The patch of S23 ribosomal protein covered by this binder was mostly helical, with a tryptophan toward one end, a cluster of leucine, isoleucine and phenylalanine toward the other, and polar side chains in between and around the rim. The binder, a 64-residue miniprotein, lay across it with three strands.

The bacterial target had this sequence: MVTRYQELKVWQKSIDLIEQIYVIVNKFPKTETFSLVDQLKRSAVSIASNIAEWSERWTKKENIHFLYIAKWSAAELETQLIISERLRFMSKDDFTIIHATILEVLKMLSSYISYHKTHS

The binder started out as: DDSILDAIKNIRRLTKFSKDGIYYLLVFYADDDGNPRAAFFELDTKEELEKKYEKADKKRLANQ

Structure prediction before any mutation:
Amino acid sequence: MVTRYQELKVWQKSIDLIEQIYVIVNKFPKTETFSLVDQLKRSAVSIASNIAEWSERWTKKENIHFLYIAKWSAAELETQLIISERLRFMSKDDFTIIHATILEVLKMLSSYISYHKTHS
Amino acid sequence: DDSILDAIKNIRRLTKFSKDGIYYLLVFYADDDGNPRAAFFELDTKEELEKKYEKADKKRLANQ
């Protein structure tokens, strides 16, 4: 039975993450961090986009590739956020909230990758 | 003096930014095992940043 990707908790959390990123980057100094803000947004959107691609191709042998791309994008986003907090573009409190969302997404991606490897 | 950058083979993404007159280049790459890695450079001037960015971008495009 194929589940619509919009019903998946991992997709819903990845959308929450995008919303959190778009809110927090409004606090960044625009002229100094334009490229970083652009990359934060791109990394966050890439997670959701690749989860949707994977979900639409659940039964195909090659669709695990999209889960790995989503996981790479999440690692990039996590690194960008760590740097952003250390350079004080964002508060530690804001970082803690968004980072918890990233870790939830990473846990779910890892579980789906593991399931894929044992049931393909 | 670009020994770290010279050693990086598979650049995936480049991000440049600044804060308070300090310039930063963030390089995401895959190591020899295919694992995601990051290199983070701190530079004193915009000219140094743009030079290092240009070198990294040429390396990234050459690997495509």

All structures and binding effects here were model predictions, and experiments might show something different. Each mutant was built from the parent sequence, meaning the best design up to that point, and compared with it.

The first mutant combined F28T and A30L. The binder's Phe28 had rested on the target's Glu76, Thr79 and Gln80, and its Ala30 on Trp72. Relative to the parent sequence, the pair made a poorer predicted binder. The model could not place it reliably, so there were no new contacts to read. Threonine may have covered too little helix, or leucine may have crowded the tryptophan.

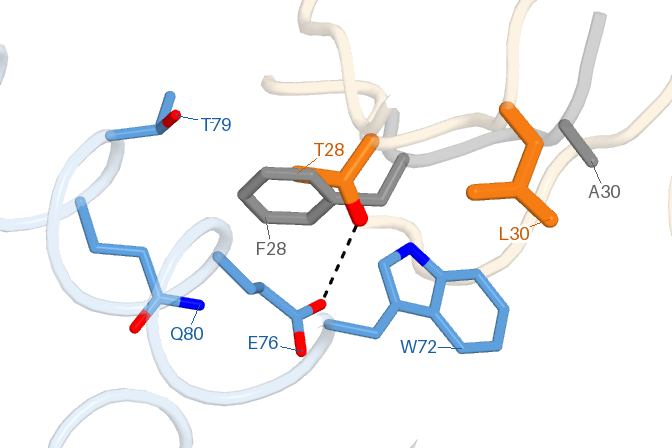
F28T and A30L beside the target's Trp72, Glu76, Thr79 and Gln80, with old side chains in gray, new ones in orange and target residues in blue. Here and below, any dashes link polar atoms that lie close in one sampled model; the discussion ignores those that don't recur across predictions.

F17Y and F28Y each added a hydroxyl to a ring, one being the binder's Phe17, which had nestled among the target's Leu36, Ile83, Leu87 and Phe89. Carrying both, the binder was greatly impaired in predicted binding, and its pose became uncertain. Burying a hydroxyl without a hydrogen-bond partner is costly, which could explain trouble in so oily a cluster.

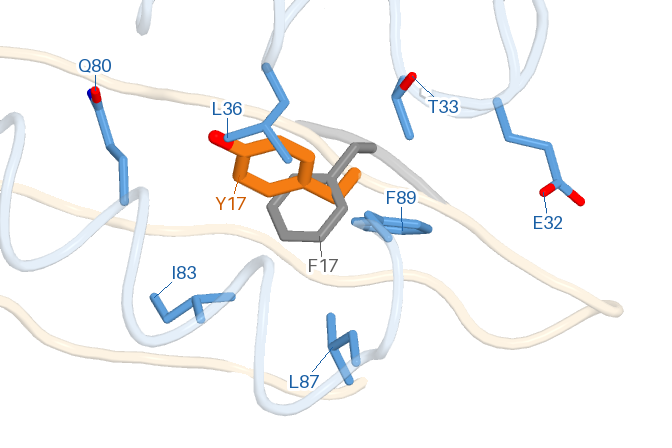
F17Y, overlaid on the parent's pose, near the target's Leu36, Ile83, Leu87 and Phe89.

K19D and F40E introduced two acids. The binder's Lys19 had hydrogen-bonded to the backbone of the target's Leu87 and leaned on Phe89, while its Phe40 touched Ile83. Given these substitutions, the model expected sharply diminished binding and offered no dependable pose. Aspartate lacks lysine's reach and donor group, and glutamate probably made a poor neighbor for isoleucine.

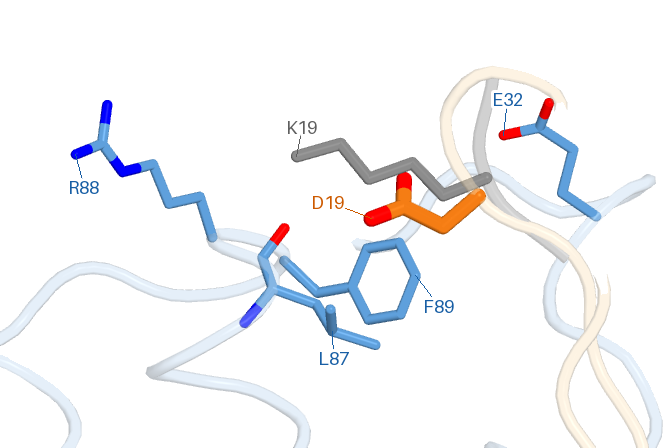
K19D, overlaid on the parent's pose, with the target's Glu32, Leu87, Arg88 and Phe89.

R12I and L26A shortened two binder residues: Arg12, which had lain against the target's Trp72, and Leu26, which met Ile83. This mutant's modelled grip was much looser than before, with no clear docking position. Arginine can lie flat along an aromatic ring and leucine supplies greasy bulk, so either substitution may have removed useful surface.

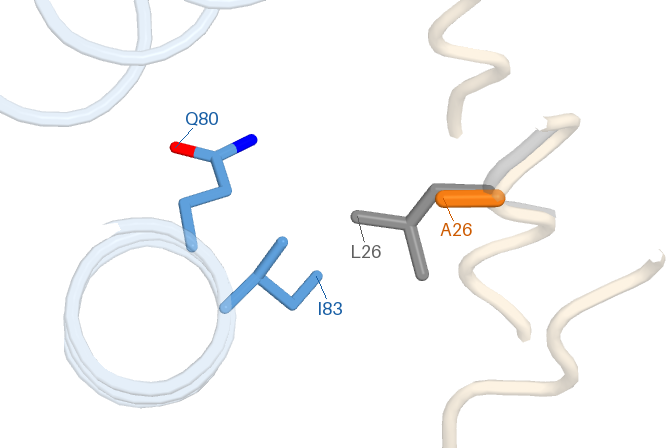
L26A opposite the target's Gln80 and Ile83.

S18H came paired with F28Y. The binder's Ser18 had made a backbone-to-backbone hydrogen bond with the target's Glu32, and its Phe28 covered Glu76, Thr79 and Gln80. The result was a far poorer predicted binder than the parent sequence, without a trustworthy pose. Histidine keeps the same backbone groups, so the lost serine's contact offered no direct explanation. Both mutants containing Tyr28 had now suffered, casting some suspicion on the extra hydroxyl.

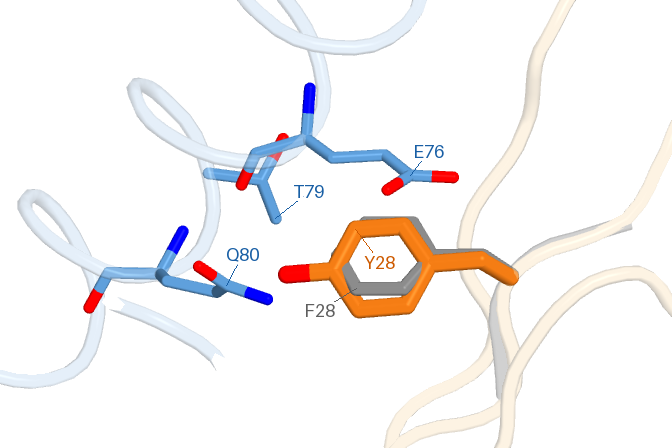
F28Y, overlaid on the parent's pose, against the target's Glu76, Thr79 and Gln80.

R12H and F17R replaced the binder's arginine on the target's Trp72 and its ring in the cluster around Leu36. With these aboard, predicted binding was severely impaired, and the model could not settle on an arrangement. A charge among hydrophobic side chains was a likely burden, though the shorter reach of histidine may also have mattered.

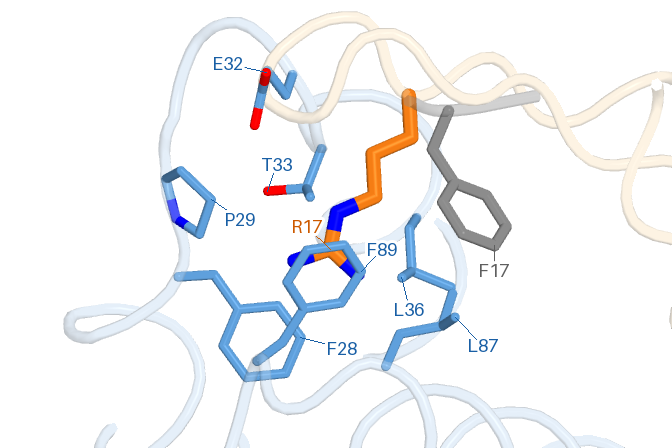
F17R, overlaid on the parent's pose, near target residues including Glu32, Thr33, Leu36, Leu87 and Phe89.

L26N and F28D put small polar groups where the binder had touched the target's Ile83 and the Glu76, Thr79 and Gln80 stretch. The model expected diminished binding, and the placement was doubtful. Both substitutions gave up hydrophobic area, and the aspartate may also have been repelled by Glu76.

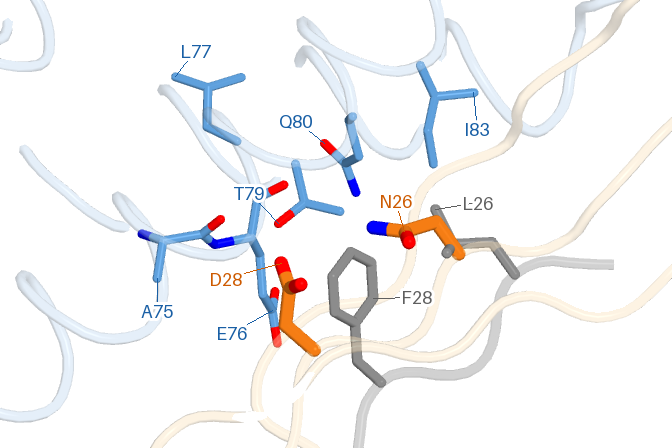
F28D and L26N, overlaid on the parent's pose, along the target's Glu76, Thr79, Gln80 and Ile83.

L26Q and F28I revisited those two contacts with a longer amide and a branched hydrocarbon. The predicted grip was far looser than the parent's, again with no reliable pose. Glutamine may have suited the target's Ile83 poorly, and isoleucine, though greasy, could not offer the flat face of a ring.

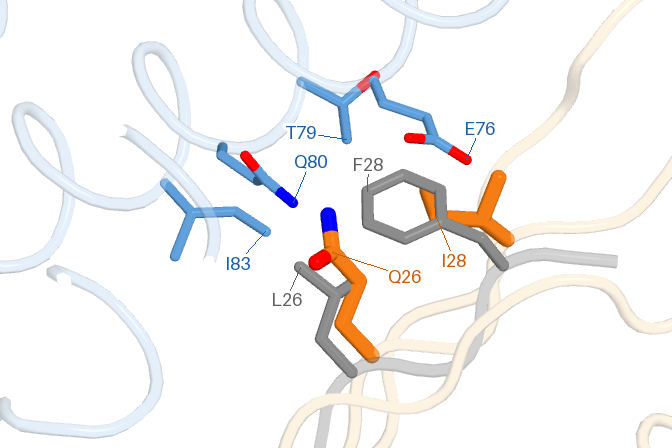
F28I and L26Q facing the target's Glu76, Thr79, Gln80 and Ile83.

T15Q and Y24R changed the binder's Thr15, which had sat against the target's Ser35, Leu36 and Gln39, and its Tyr24, which covered Leu87. Together they made a poorer predicted binder whose position was unresolved. Two long, flexible polar side chains plausibly fitted these leucines less well than a compact residue and a ring had.

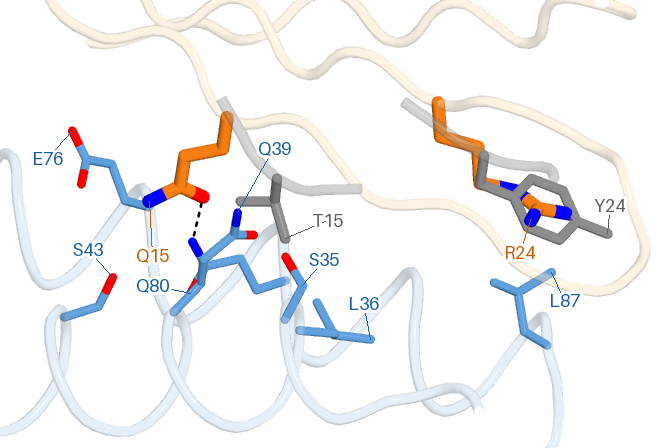
T15Q and Y24R with nearby target residues, including Ser35, Leu36, Gln39 and Leu87.

L14M and K19L altered the binder's Leu14, which only grazed the target's Gln39, and its Lys19, the partner of Leu87 and Phe89. Carrying them, the binder was heavily impaired in computed binding and could not be docked with confidence. Leucine has no side-chain donor for the target's backbone, which seemed a likelier cause than the change at a marginal contact.

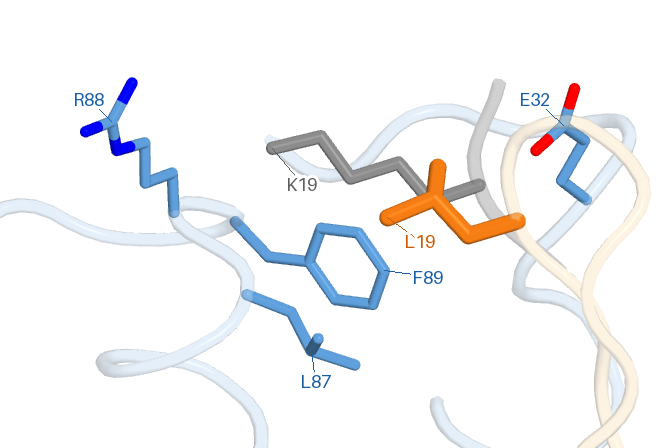
K19L beside the target's Glu32, Leu87, Arg88 and Phe89.

R13Y arrived with A38G. The binder's Arg13 had formed a salt bridge with the target's Glu76 and both touched and hydrogen-bonded to Gln39, while its Ala38 just brushed Thr79. The model expected greatly diminished binding and found no convincing pose. Tyrosine could not preserve the charge pair, and glycine may have destabilized its strand.

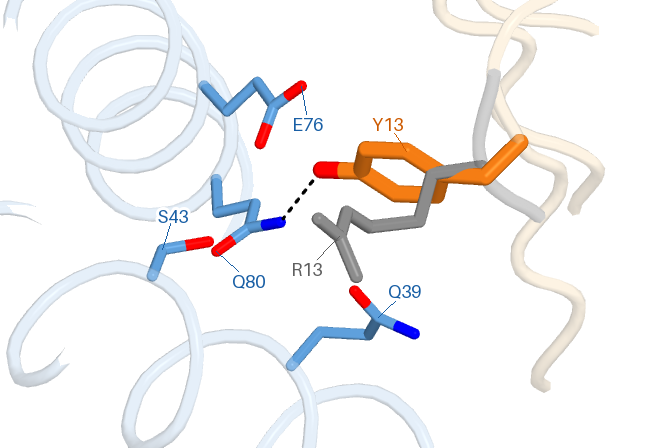
R13Y near the target's Gln39, Ser43, Glu76 and Gln80.

K19W and F28V enlarged the binder residue at the target's Leu87 and Phe89 and shrank the one over Glu76, Thr79 and Gln80. The modelled grip was looser than before, and the pose was unclear. Like aspartate and leucine, tryptophan probably could not reproduce lysine's bond to the backbone, while valine offered less surface than phenylalanine.

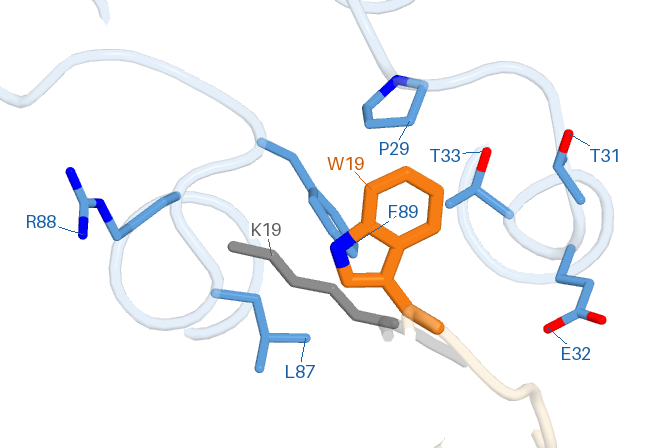
K19W among target residues including Glu32, Leu87, Arg88 and Phe89.

T15V and K16H changed neighbors on the binder's first strand. Thr15 had contacted the target's Ser35, Leu36 and Gln39, whereas Lys16 scarcely reached Ser35. Relative to the parent sequence, the pair made a far better predicted binder, and this mutant became the new parent.

Val15 kept the contacts with Leu36 and Gln39, while His16 settled against Ser35 and hydrogen-bonded to it through its own backbone. The binder's Phe17 also picked up the target's Thr33. Two hydrogen bonds disappeared, from the binder's Arg13 to Gln39 and from its Asp20 backbone to Glu32, but so did the close approach of like charges between Asp20 and Glu32. Valine has threonine's shape without the hydroxyl, so it may have suited Leu36 better and let the strand reseat. Neither substitution was tested alone, so the credit stayed shared.

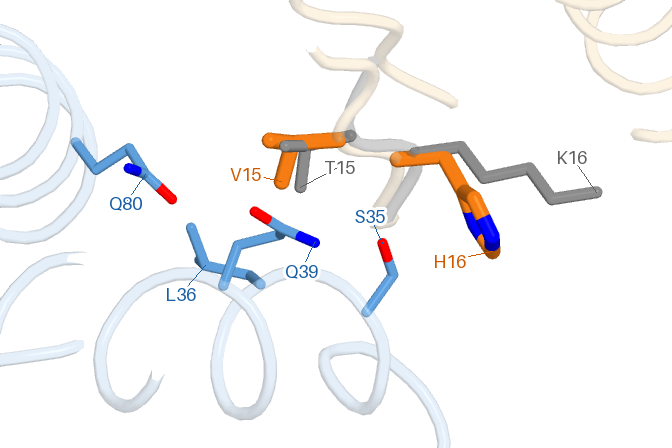
T15V and K16H with the target's Ser35, Leu36, Gln39 and Gln80.

R37Q and F40L were made on this new parent. The binder's Arg37 had no lasting contact with the target, and its Phe40 lay against Ile83. Carrying the pair, the binder was improved in predicted binding, and both substitutions were kept. Gln37 also stayed clear of the target, and Leu40 only skimmed Ile83, so the contacts did not explain the gain. Leucine did at least keep position 40 nonpolar, unlike the earlier glutamate.

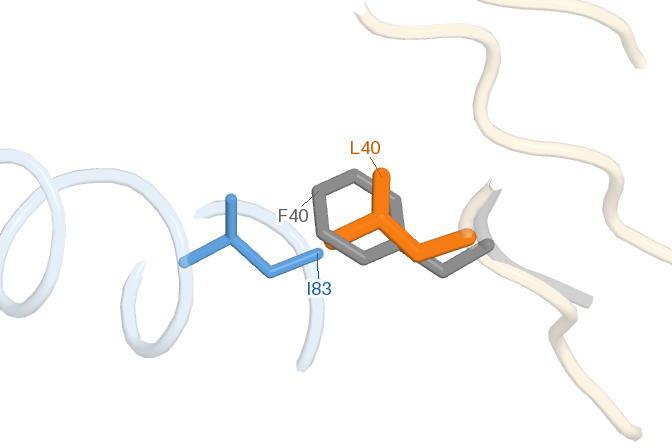
F40L next to the target's Ile83.

V15F and L26M replaced the binder's valine on the target's Leu36 and Gln39 and its leucine on Ile83. Given these, the model expected much diminished binding, with no secure placement. Both positions stayed hydrophobic, pointing to shape: phenylalanine, like glutamine before it, may have been too large for position 15, and methionine may have fitted less snugly than leucine.

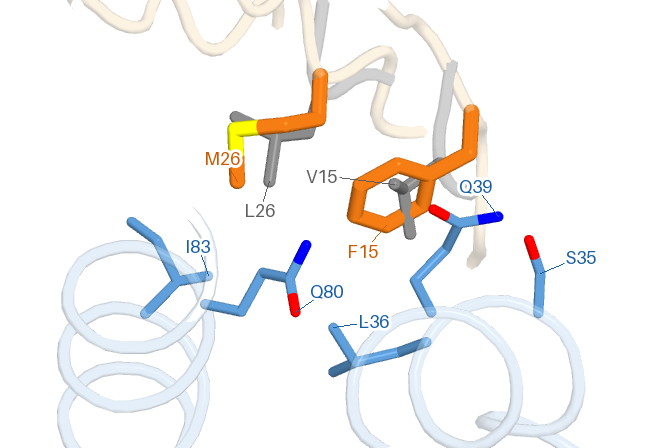
V15F and L26M against the target's Ser35, Leu36, Gln39, Gln80 and Ile83.

L26H and A30I altered the binder's contacts with the target's Ile83 and Trp72, respectively. The predicted grip was much looser than the parent's, and the model was unsure where the binder sat. Histidine brought polarity to a greasy contact, and isoleucine, like the earlier leucine, may have overfilled the space beside the tryptophan.

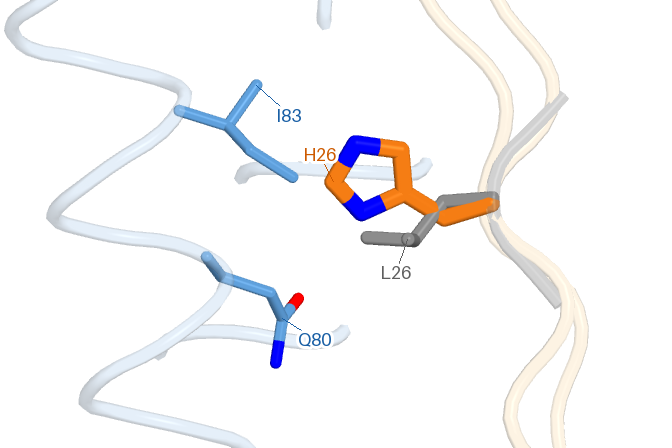
L26H, overlaid on the parent's pose, near the target's Gln80 and Ile83.

The best design overall carried T15V, K16H, R37Q and F40L. It was predicted to bind far better than the starting design, with a confidently modelled interface.

Its sequence was: DDSILDAIKNIRRLVHFSKDGIYYLLVFYADDDGNPQAALFELDTKEELEKKYEKADKKRLANQ

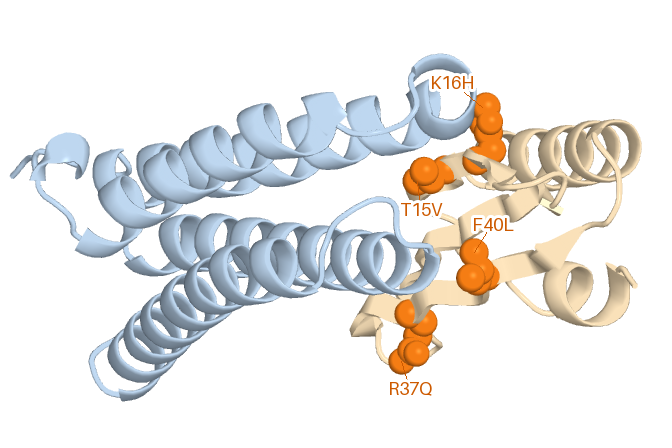
The whole final complex, with the target in pale blue, the binder in pale orange and the side chains that differ from the start as orange spheres.

Because substitutions always came in pairs, the preferences at single positions remained inferences. The predictions favored a hydrophobic center on the binder: Phe17 in the target's Leu36, Ile83, Leu87 and Phe89 cluster, Leu26 on Ile83, Tyr24 on Leu87, and Phe28 across Glu76, Thr79 and Gln80. At the target's Trp72, they favored a long Arg12 and a small Ala30, alongside Pro36.

Around that center, the favored binder kept Arg13 paired with the target's Glu76, Lys19 bonded to the Leu87 backbone, and the Ser18 backbone bonded to Glu32. It also had a compact, nonpolar Val15 on Leu36 together with His16 on Ser35, and Leu40 together with Gln37. The predictions argued against charged or polar replacements in the hydrophobic center, extra bulk at binder positions 15 and 30, and giving up the basic residues at 12, 13 and 19. Even seemingly mild swaps for Phe17, Leu26 or Phe28 appeared only in mutants with weaker predicted binding.